The target was a DUF3630 family protein from Aeromonas.

Target sequence: MWHLDKQDPVSGSLLLTHPGLDEASFPALAPSLLAAWELRLVEREQGADRHCWVVDFEGSKLLLQYEHYGEVCWLEVCHPDDRPLLDWLARHQAAQGLHSGSEGV

Starting nanobody, numbered sequentially along the chain: DVQLVESGGGLVQAGGSLRLSCAASGFTVSNYNMYWGRQAPGKGREWVSGIEANGDSTAYASSVKGRFTISRDNAKNTLYLQMNNLKPEDTALYYCARLPLLLSDSPPTQNSHWGQGTQVTVSS

Backbone model:
Amino acid sequence: MWHLDKQDPVSGSLLLTHPGLDEASFPALAPSLLAAWELRLVEREQGADRHCWVVDFEGSKLLLQYEHYGEVCWLEVCHPDDRPLLDWLARHQAAQGLHSGSEGV
Amino acid sequence: DVQLVESGGGLVQAGGSLRLSCAASGFTVSNYNMYWGRQAPGKGREWVSGIEANGDSTAYASSVKGRFTISRDNAKNTLYLQMNNLKPEDTALYYCARLPLLLSDSPPTQNSHWGQGTQVTVSS
């Protein structure tokens, strides 16, 4: 499952991890993150050693990025005005920690 | 069945106030991150405000911060949006929604549940 490792205090970028994540597996794993956070895929771009997916949450564009050299995946805003949304999404994942949430139905 | 029913919209003059309600059934609102979105005529959707599950932390889009206040009443299983100092650009269909729980055993797809929305029209 996807896990929020930390949020950069300056940029707000969310550092994300998933078991078995690498450049090859990113396209197969990323859709579950999108579904969990209600993100809609807008555009995919892939370079020799990276992925950049433009995703949308309720009209706000975010960048979901993977970079192979550092083996890092992160979510960042396209526009600084969307920082409060990114912060709110980060709090949602923090509240879900190790089985912190439950669903009734 | 999960249902969200928005109400409280209407026609109001600029500078006025409205309070929107979002009555939920089929789930407990305090267990989910809940939010309000809106869609103006001929425009895409816009996230307006969110409130954290099992807490009081709130967040607002920059366009509404200081004017709008999100809240919930857990006894009534209802989410609210207090809108003050309304402007013509706030004219939109307003809707509430929930984020799915990431660690839920439910399928992650199609977990956003939307009502019909409630129309807010702000005249100049």

All structures and effects described here were predicted rather than measured, and real binding may differ.

The first design, Asn33Pro/Glu52Gln/Thr109Asp, was predicted to leave binding about unchanged. In the binder's CDR2, Glu52 had rested against target Arg91, and glutamine extended that contact to Trp88 and His92 on the same helix, with a hydrogen bond to the Trp88 backbone. In CDR1, Pro33 kept target His92 but lost Trp88, so gains and losses may have cancelled. Position 109 made no lasting contact. The starting nanobody remained the template, the best design so far and the basis for the next.

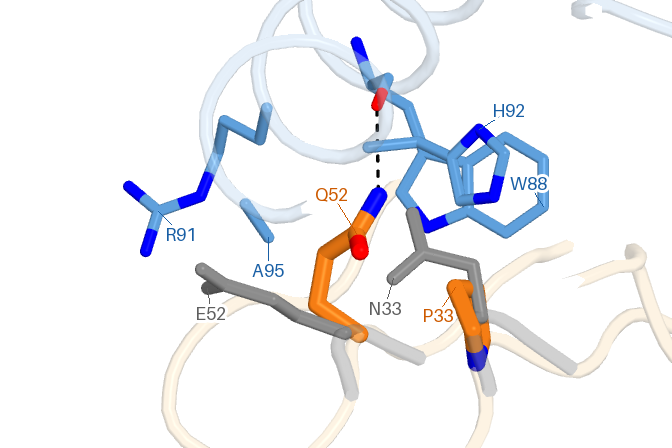
Glu52Gln and Asn33Pro beside target Trp88, Arg91 and His92, with old side chains in gray, new ones in orange and target residues in blue. In every panel, a dashed line is a polar contact in that particular model; the discussion ignores those that don't recur across predictions.

Asn33Tyr/Pro100Leu/Leu103Met was predicted to diminish binding sharply, and the binder could not be placed reliably. In the template, Asn33 lay against target Trp88 and His92, while Pro100 in CDR3 touched target Glu38 and hydrogen-bonded through its backbone to His92. Tyrosine may have been too large to fit beside the helix, although its effect was not isolated.

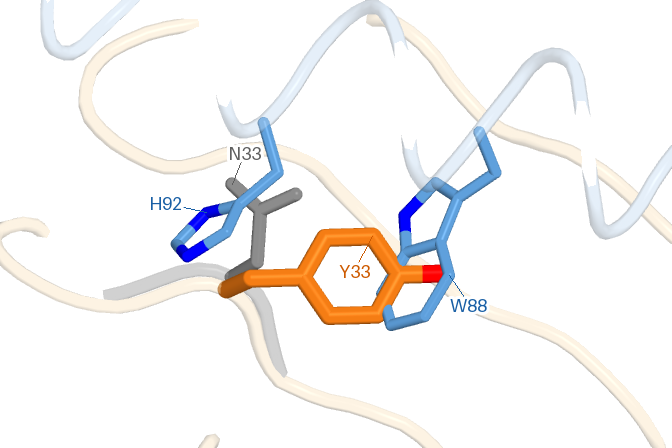
Asn33Tyr laid onto the template's pose, next to target Trp88 and His92.

With Ala59Leu/Leu103Phe, predicted binding diminished. Leu59 added target Pro84 to alanine's contact with Trp88, and Phe103 reached target Met1, His3, Gln93, His99 and Ser100. However, the binder shifted: its framework Trp47 left target Leu85 and Trp88, and its Leu102 lost a backbone hydrogen bond to target Gln96. The new contacts apparently did not repay those losses.

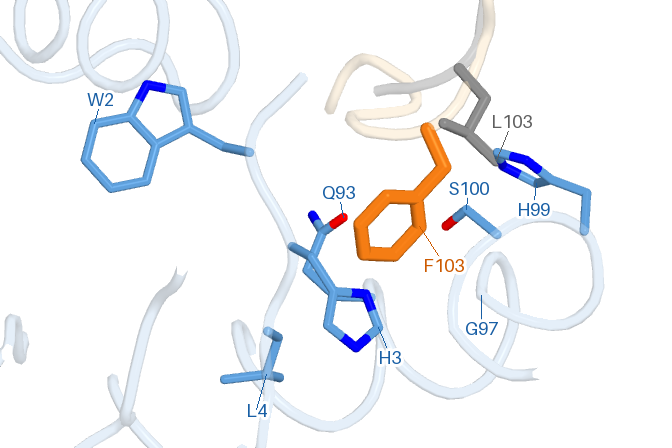
Leu103Phe among target His3, Gln93, His99 and Ser100.

Tyr35Asp/Ala59Ser/Ser104Glu greatly diminished predicted binding and gave no dependable complex. The binder's Tyr35 had contacted target Phe57, Glu58 and Trp88 and hydrogen-bonded to Glu58. Aspartate would remove the ring and bring a negative charge toward that glutamate, making it the likeliest cause. Ser59 would also be more polar against target Trp88, whereas position 104 had no stable contact to lose.

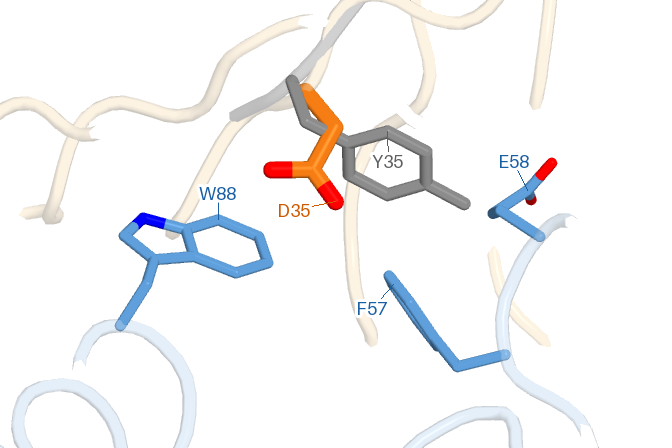
Tyr35Asp superimposed on the template's pose, with target Phe57, Glu58 and Trp88.

A large drop in binding was also predicted for Met34Phe/Ala59Ile/Ser106Tyr. In the template, Met34 grazed target Trp88, Ala59 sat against it, and Ser106 hydrogen-bonded to target Glu103. All three replacements added bulk, but without a trustworthy model of the complex, crowding was only a guess.

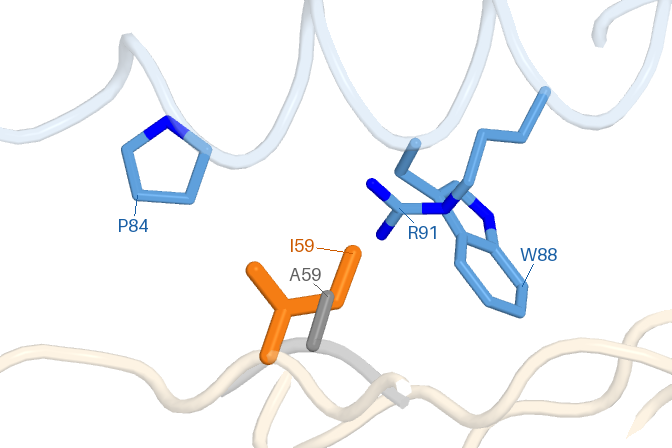
Ala59Ile near target Pro84, Trp88 and Arg91.

Asn31Ser/Ile51Val/Leu99Ile was predicted to diminish binding. Positions 31 and 51 were marginal to the interface, and Ile99 retained leucine's contacts with target Glu38, Phe57, Trp88 and His92. Elsewhere, packing was lost between binder Leu102 and target Gln96, and between binder Trp114 and target Glu58. Isoleucine branches closer to the backbone and may have nudged CDR3 out of position.

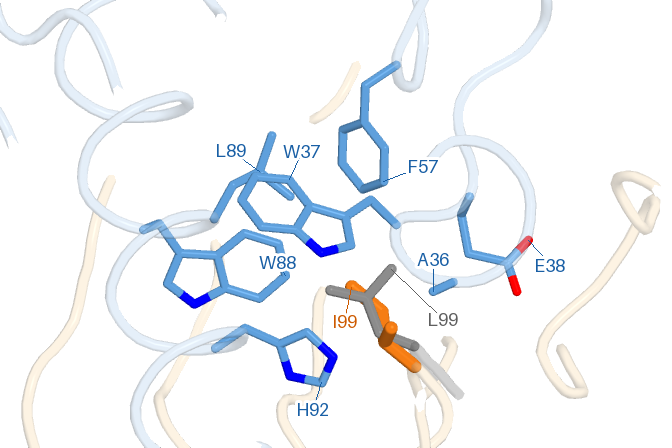
Leu99Ile surrounded by target Glu38, Phe57, Trp88 and His92.

Asn33Ser/Glu52Ile/Asp105Asn was predicted to boost binding and became the template. Where Glu52 had met only target Arg91, Ile52 lay across Trp88, Arg91 and His92, offering a nonpolar surface suited to the rings and the arginine's aliphatic stem. Ser33 gave up target Trp88 but hydrogen-bonded to His92, which lost its bond to the binder's Pro100 backbone. Binder Trp114 traded packing for a hydrogen bond to target Glu58. Position 105 had no stable partner, so the gain probably came from 33 and 52, though removing negative charge could also have helped.

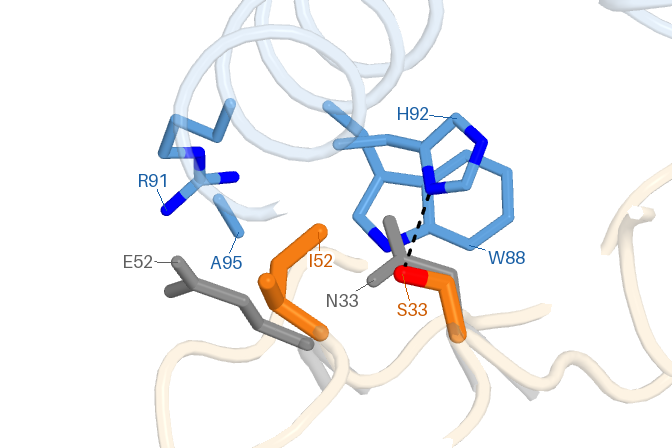
Glu52Ile and Asn33Ser facing target Trp88, Arg91, His92 and Ala95.

On this template, Ser33Thr/Met34Ile/Gly50Ser diminished predicted binding severely, leaving the binder's placement uncertain. Met34 and Gly50 had only skimmed target Trp88, while Ser33 held the hydrogen bond to target His92. A side chain at 50, or adjacent branched residues in CDR1, could have disturbed this close fit.

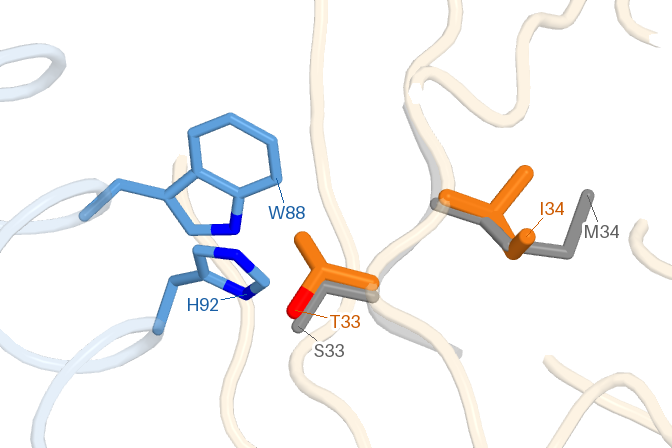
Ser33Thr and Met34Ile laid onto the template's pose beside target Trp88 and His92.

Binding was predicted to diminish with Ser33Asn/Ile51Leu/Leu103Trp. Asn33 preserved the hydrogen bond to target His92, and position 51 stayed peripheral. Leu103 had just brushed target Met1, whereas tryptophan lay against Met1, Gln96 and Gly97 and hydrogen-bonded to the Gln96 backbone. These added contacts did not explain the decline.

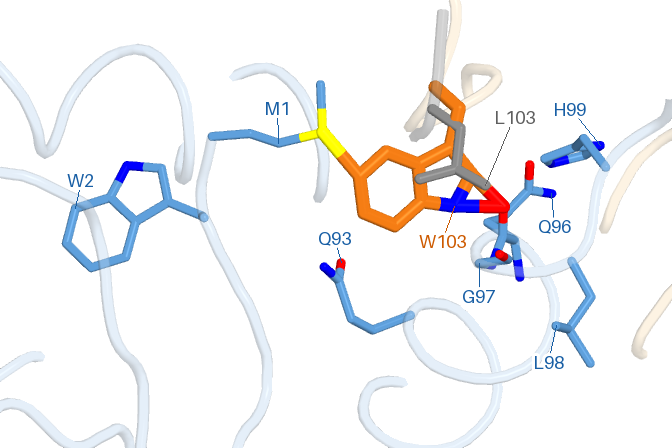
Leu103Trp with target Met1, Gln96 and Gly97.

The pair Tyr35Met/Gly50Ile was predicted to diminish binding greatly, and no credible arrangement emerged. Methionine could replace neither tyrosine's ring against target Phe57 and Trp88 nor its hydroxyl for bonding to Glu58. Ile50 also added bulk near target Trp88, so either replacement could have been responsible.

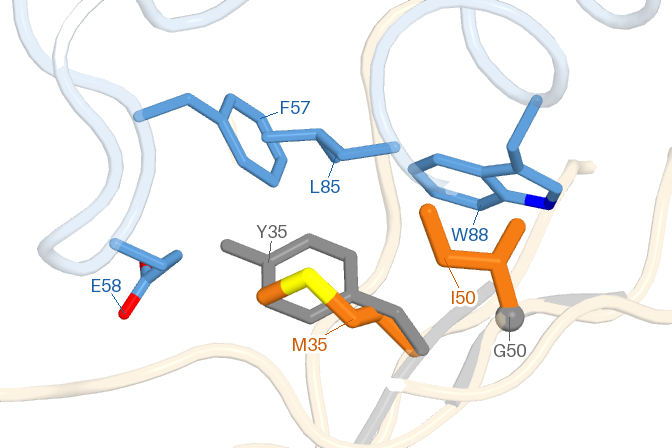
Tyr35Met and Gly50Ile overlaid on the template's pose, with target Phe57, Glu58, Leu85 and Trp88.

Gly50Ile/Leu99Phe likewise brought a steep fall in predicted binding. Ile50 pressed against target Phe57 and Trp88, and Phe99 added target Trp37 to leucine's partners. Meanwhile binder Tyr35 lost target Trp88, and the packing of binder Ser33 moved from target His92 to Trp88. The larger side chains seemed to make their contacts at the expense of their neighbours.

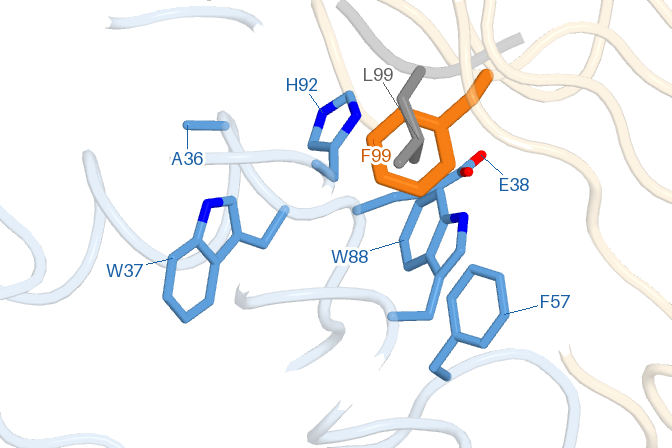
Leu99Phe amid target Trp37, Glu38, Phe57, Trp88 and His92.

Ser57Asp/Leu101Arg boosted predicted binding, and both replacements passed into the template. Ser57 in CDR2 had hydrogen-bonded to target Arg91, and aspartate now lay against that arginine and formed a salt bridge. Arg101, like the leucine before it, only grazed target Gln96, and binder Ser112 lost its packing against target Glu38. The charge pair was the most visible explanation, but neither replacement was tested alone.

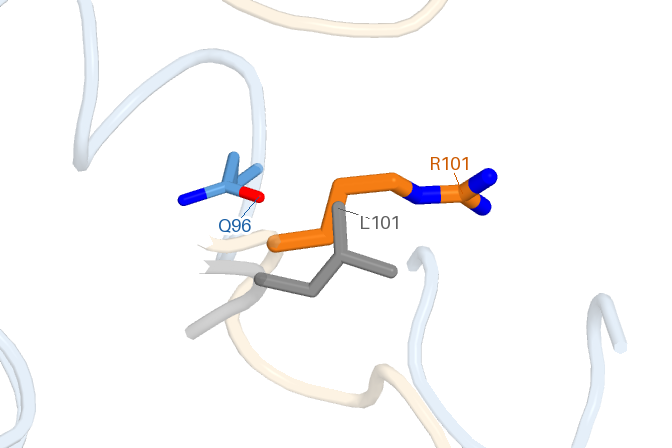
Leu101Arg near target Gln96.

Next, Pro100Gly/Leu102Gly/Leu103Phe was predicted to boost binding and was carried forward as the template. Leu103 had hardly reached the target, but Phe103 settled into a largely hydrophobic pocket formed by target Trp2, His3, Leu4, Leu16, Leu33, Ala36, Trp37 and Gln93, with its backbone hydrogen-bonded to Gln93. Gly100 exchanged proline's contact with target Glu38 for a backbone hydrogen bond to His92, and Gly102 gave up leucine's hold on target Gln96. The same phenylalanine had missed most of this pocket when paired with Ala59Leu. The glycines plausibly let CDR3 bend so that the ring could enter, although the two designs also differed elsewhere.

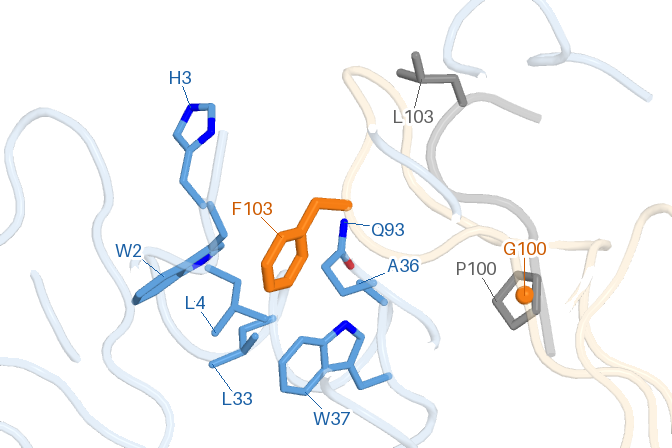
Leu103Phe and Pro100Gly, with the previous binder laid onto the new pose, near target Trp2, Leu4, Leu33, Trp37 and Gln93.

Ser33Pro/Asp57Ser/Phe103Leu was predicted to diminish binding by a wide margin. Leu103 retained only target Trp2 and Leu33 from the pocket, suggesting that it filled the space less well than the ring. Pro33 lost the hydrogen bond to target His92, and binder Ile52 came away from target Trp88. Position 57 probably mattered less, since aspartate had only a glancing contact with target Arg91 in this template and serine hydrogen-bonded to it.

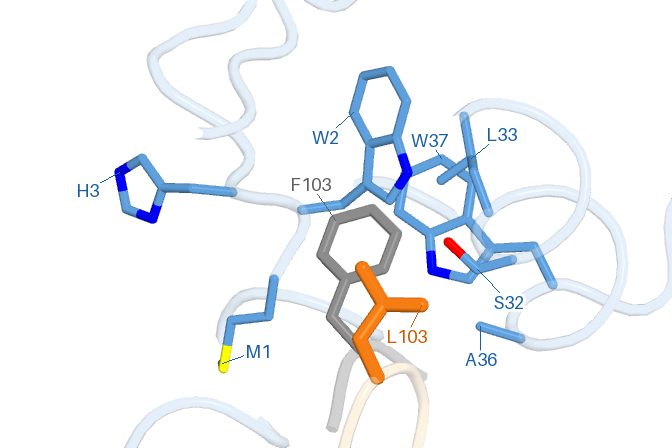
Phe103Leu beside target Trp2, Leu33, Ala36 and Trp37.

For Ser33Asp/Ile52Met, the prediction was strongly diminished binding. Both new residues kept their predecessors' contacts, including the hydrogen bond to target His92, so the local picture did not explain the size of the loss. Farther off, binder Leu99 lost target Glu38, and Phe103 lost target His3 and Leu4. Partly burying a carboxylate or ordering a flexible methionine may have carried a cost.

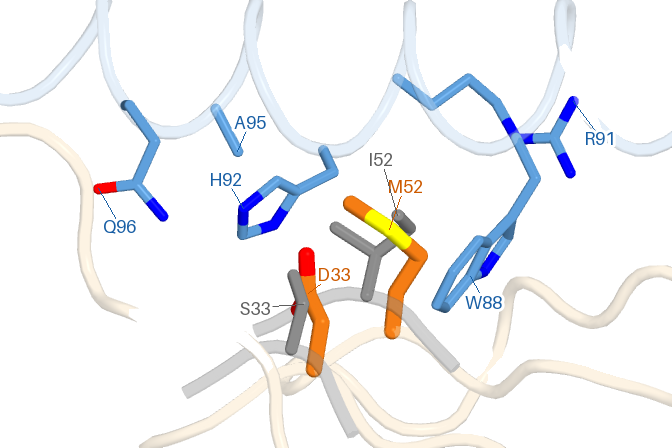
Ile52Met and Ser33Asp opposite target Trp88, Arg91 and His92.

Met34Lys/Gly100Gln/Ser104Phe diminished predicted binding. Positions 34 and 104 made little or no contact before or after. Gln100 replaced glycine's hydrogen bond to target His92 with bonds to Ala35, Ala36 and Glu38, while binder Phe103 lost target Trp2 and His3, and Leu99 lost target Glu38. The new attachment may have pulled the loop from its better position.

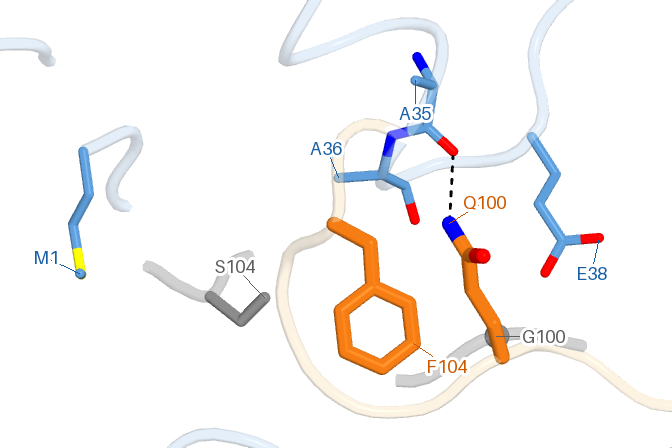
Gly100Gln and Ser104Phe with target Met1, Ala35, Ala36 and Glu38.

With Gly50Trp/Ser104Leu/Pro108Met, binding was predicted to diminish drastically, and the complex was poorly defined. Tryptophan at 50 probably found no room beside target Trp88, in keeping with the designs carrying serine or isoleucine there. Replacing Pro108, which had rested on target Ala35, could also have loosened CDR3.

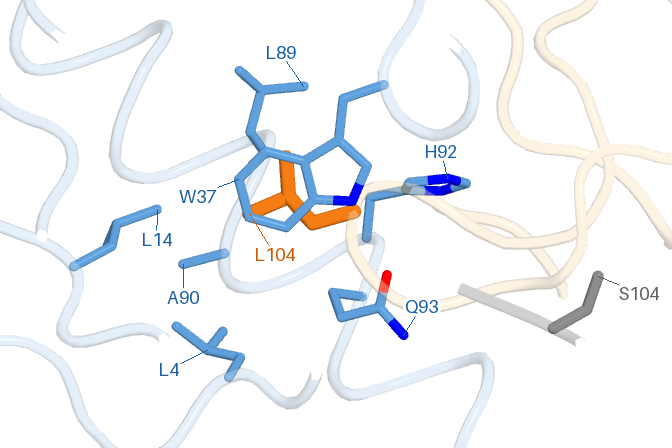
Ser104Leu laid onto the template's pose, with target Leu4, Trp37, Leu89 and Gln93.

Gly102Arg/Ser112Tyr was predicted to diminish binding. Arg102 made only faint contacts, as glycine had, and Tyr112 stayed against target Glu38 without serine's hydrogen bond. Binder Gly100 gained a backbone bond to that glutamate, but Phe103 lost target Ala36 and Gln93, including its hydrogen bond. This fitted the idea that Gly102 helped seat the neighbouring ring.

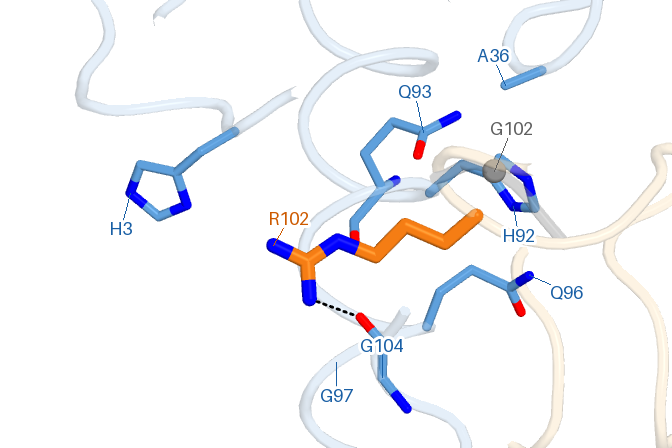
Gly102Arg near target Ala36, His92, Gln93 and Gln96.

Val29Phe/Ser33Leu/Phe103Leu greatly diminished predicted binding. Position 29 stayed out of the interface, binder Leu33 touched target Trp88 and His92 without serine's hydrogen bond, and Leu103 made no lasting contact. The binder shifted, separating its Arg45 and Glu46 from target Glu58 and its Ile52 from target Trp88. An emptied pocket and extra bulk at 33 probably both contributed.

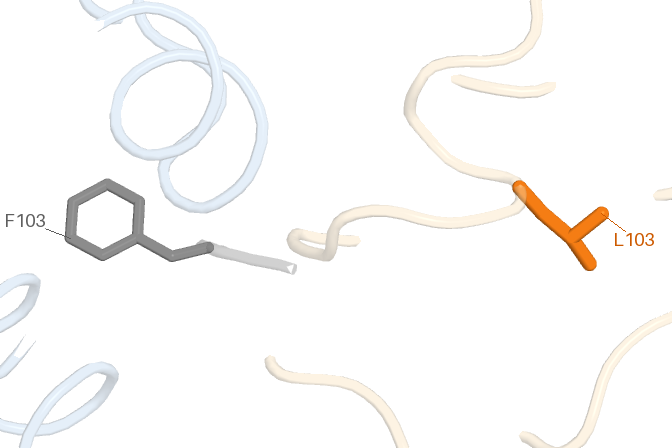
Phe103Leu with the template laid onto the new pose and no target residue near enough to draw.

The best design overall was the template carrying Asn33Ser/Glu52Ile/Ser57Asp/Pro100Gly/Leu101Arg/Leu102Gly/Leu103Phe/Asp105Asn. Together these replacements were predicted to boost binding greatly over the starting nanobody, and the interface was modelled with confidence.

Its sequence was: DVQLVESGGGLVQAGGSLRLSCAASGFTVSNYSMYWGRQAPGKGREWVSGIIANGDDTAYASSVKGRFTISRDNAKNTLYLQMNNLKPEDTALYYCARLGRGFSNSPPTQNSHWGQGTQVTVSS

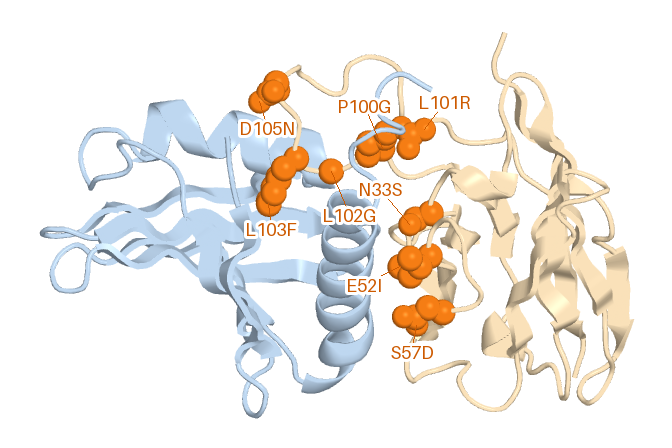
The whole final complex, with the target in pale blue, the binder in pale orange and side chains that differ from the start as orange spheres.

The predictions favored a binder that covered target Phe57, Trp88 and His92 with closely fitting aromatic and aliphatic side chains, supplied by Tyr35, Trp47, Ile52, Ala59 and Leu99, alongside a small, neutral hydrogen-bonding residue at 33. Target Glu58 served as a polar anchor, taking hydrogen bonds from binder Tyr35, Tyr95 and Trp114, a salt bridge from Arg45, and backbone bonds from Glu46 and Trp47. In CDR3, the preferred arrangement placed Phe103 in the pocket around target Trp2, Leu33 and Trp37, with glycines at 100 and 102 and with Ser112 bonded to target Glu38. Aspartate at 57 accompanied a gain, but its salt bridge did not persist in the final model.

The predictions disfavored designs that replaced the binder's Tyr35 or Leu99, added a side chain at 50, enlarged Ala59, put bulk or charge at 33, replaced the new CDR3 glycines or returned Phe103 to leucine. Because replacements always came in combination, these individual preferences remained inferences. Extra contacts from a larger side chain generally brought no predicted benefit when they unsettled the packing around target Trp88 or the fit of binder Phe103 in its pocket.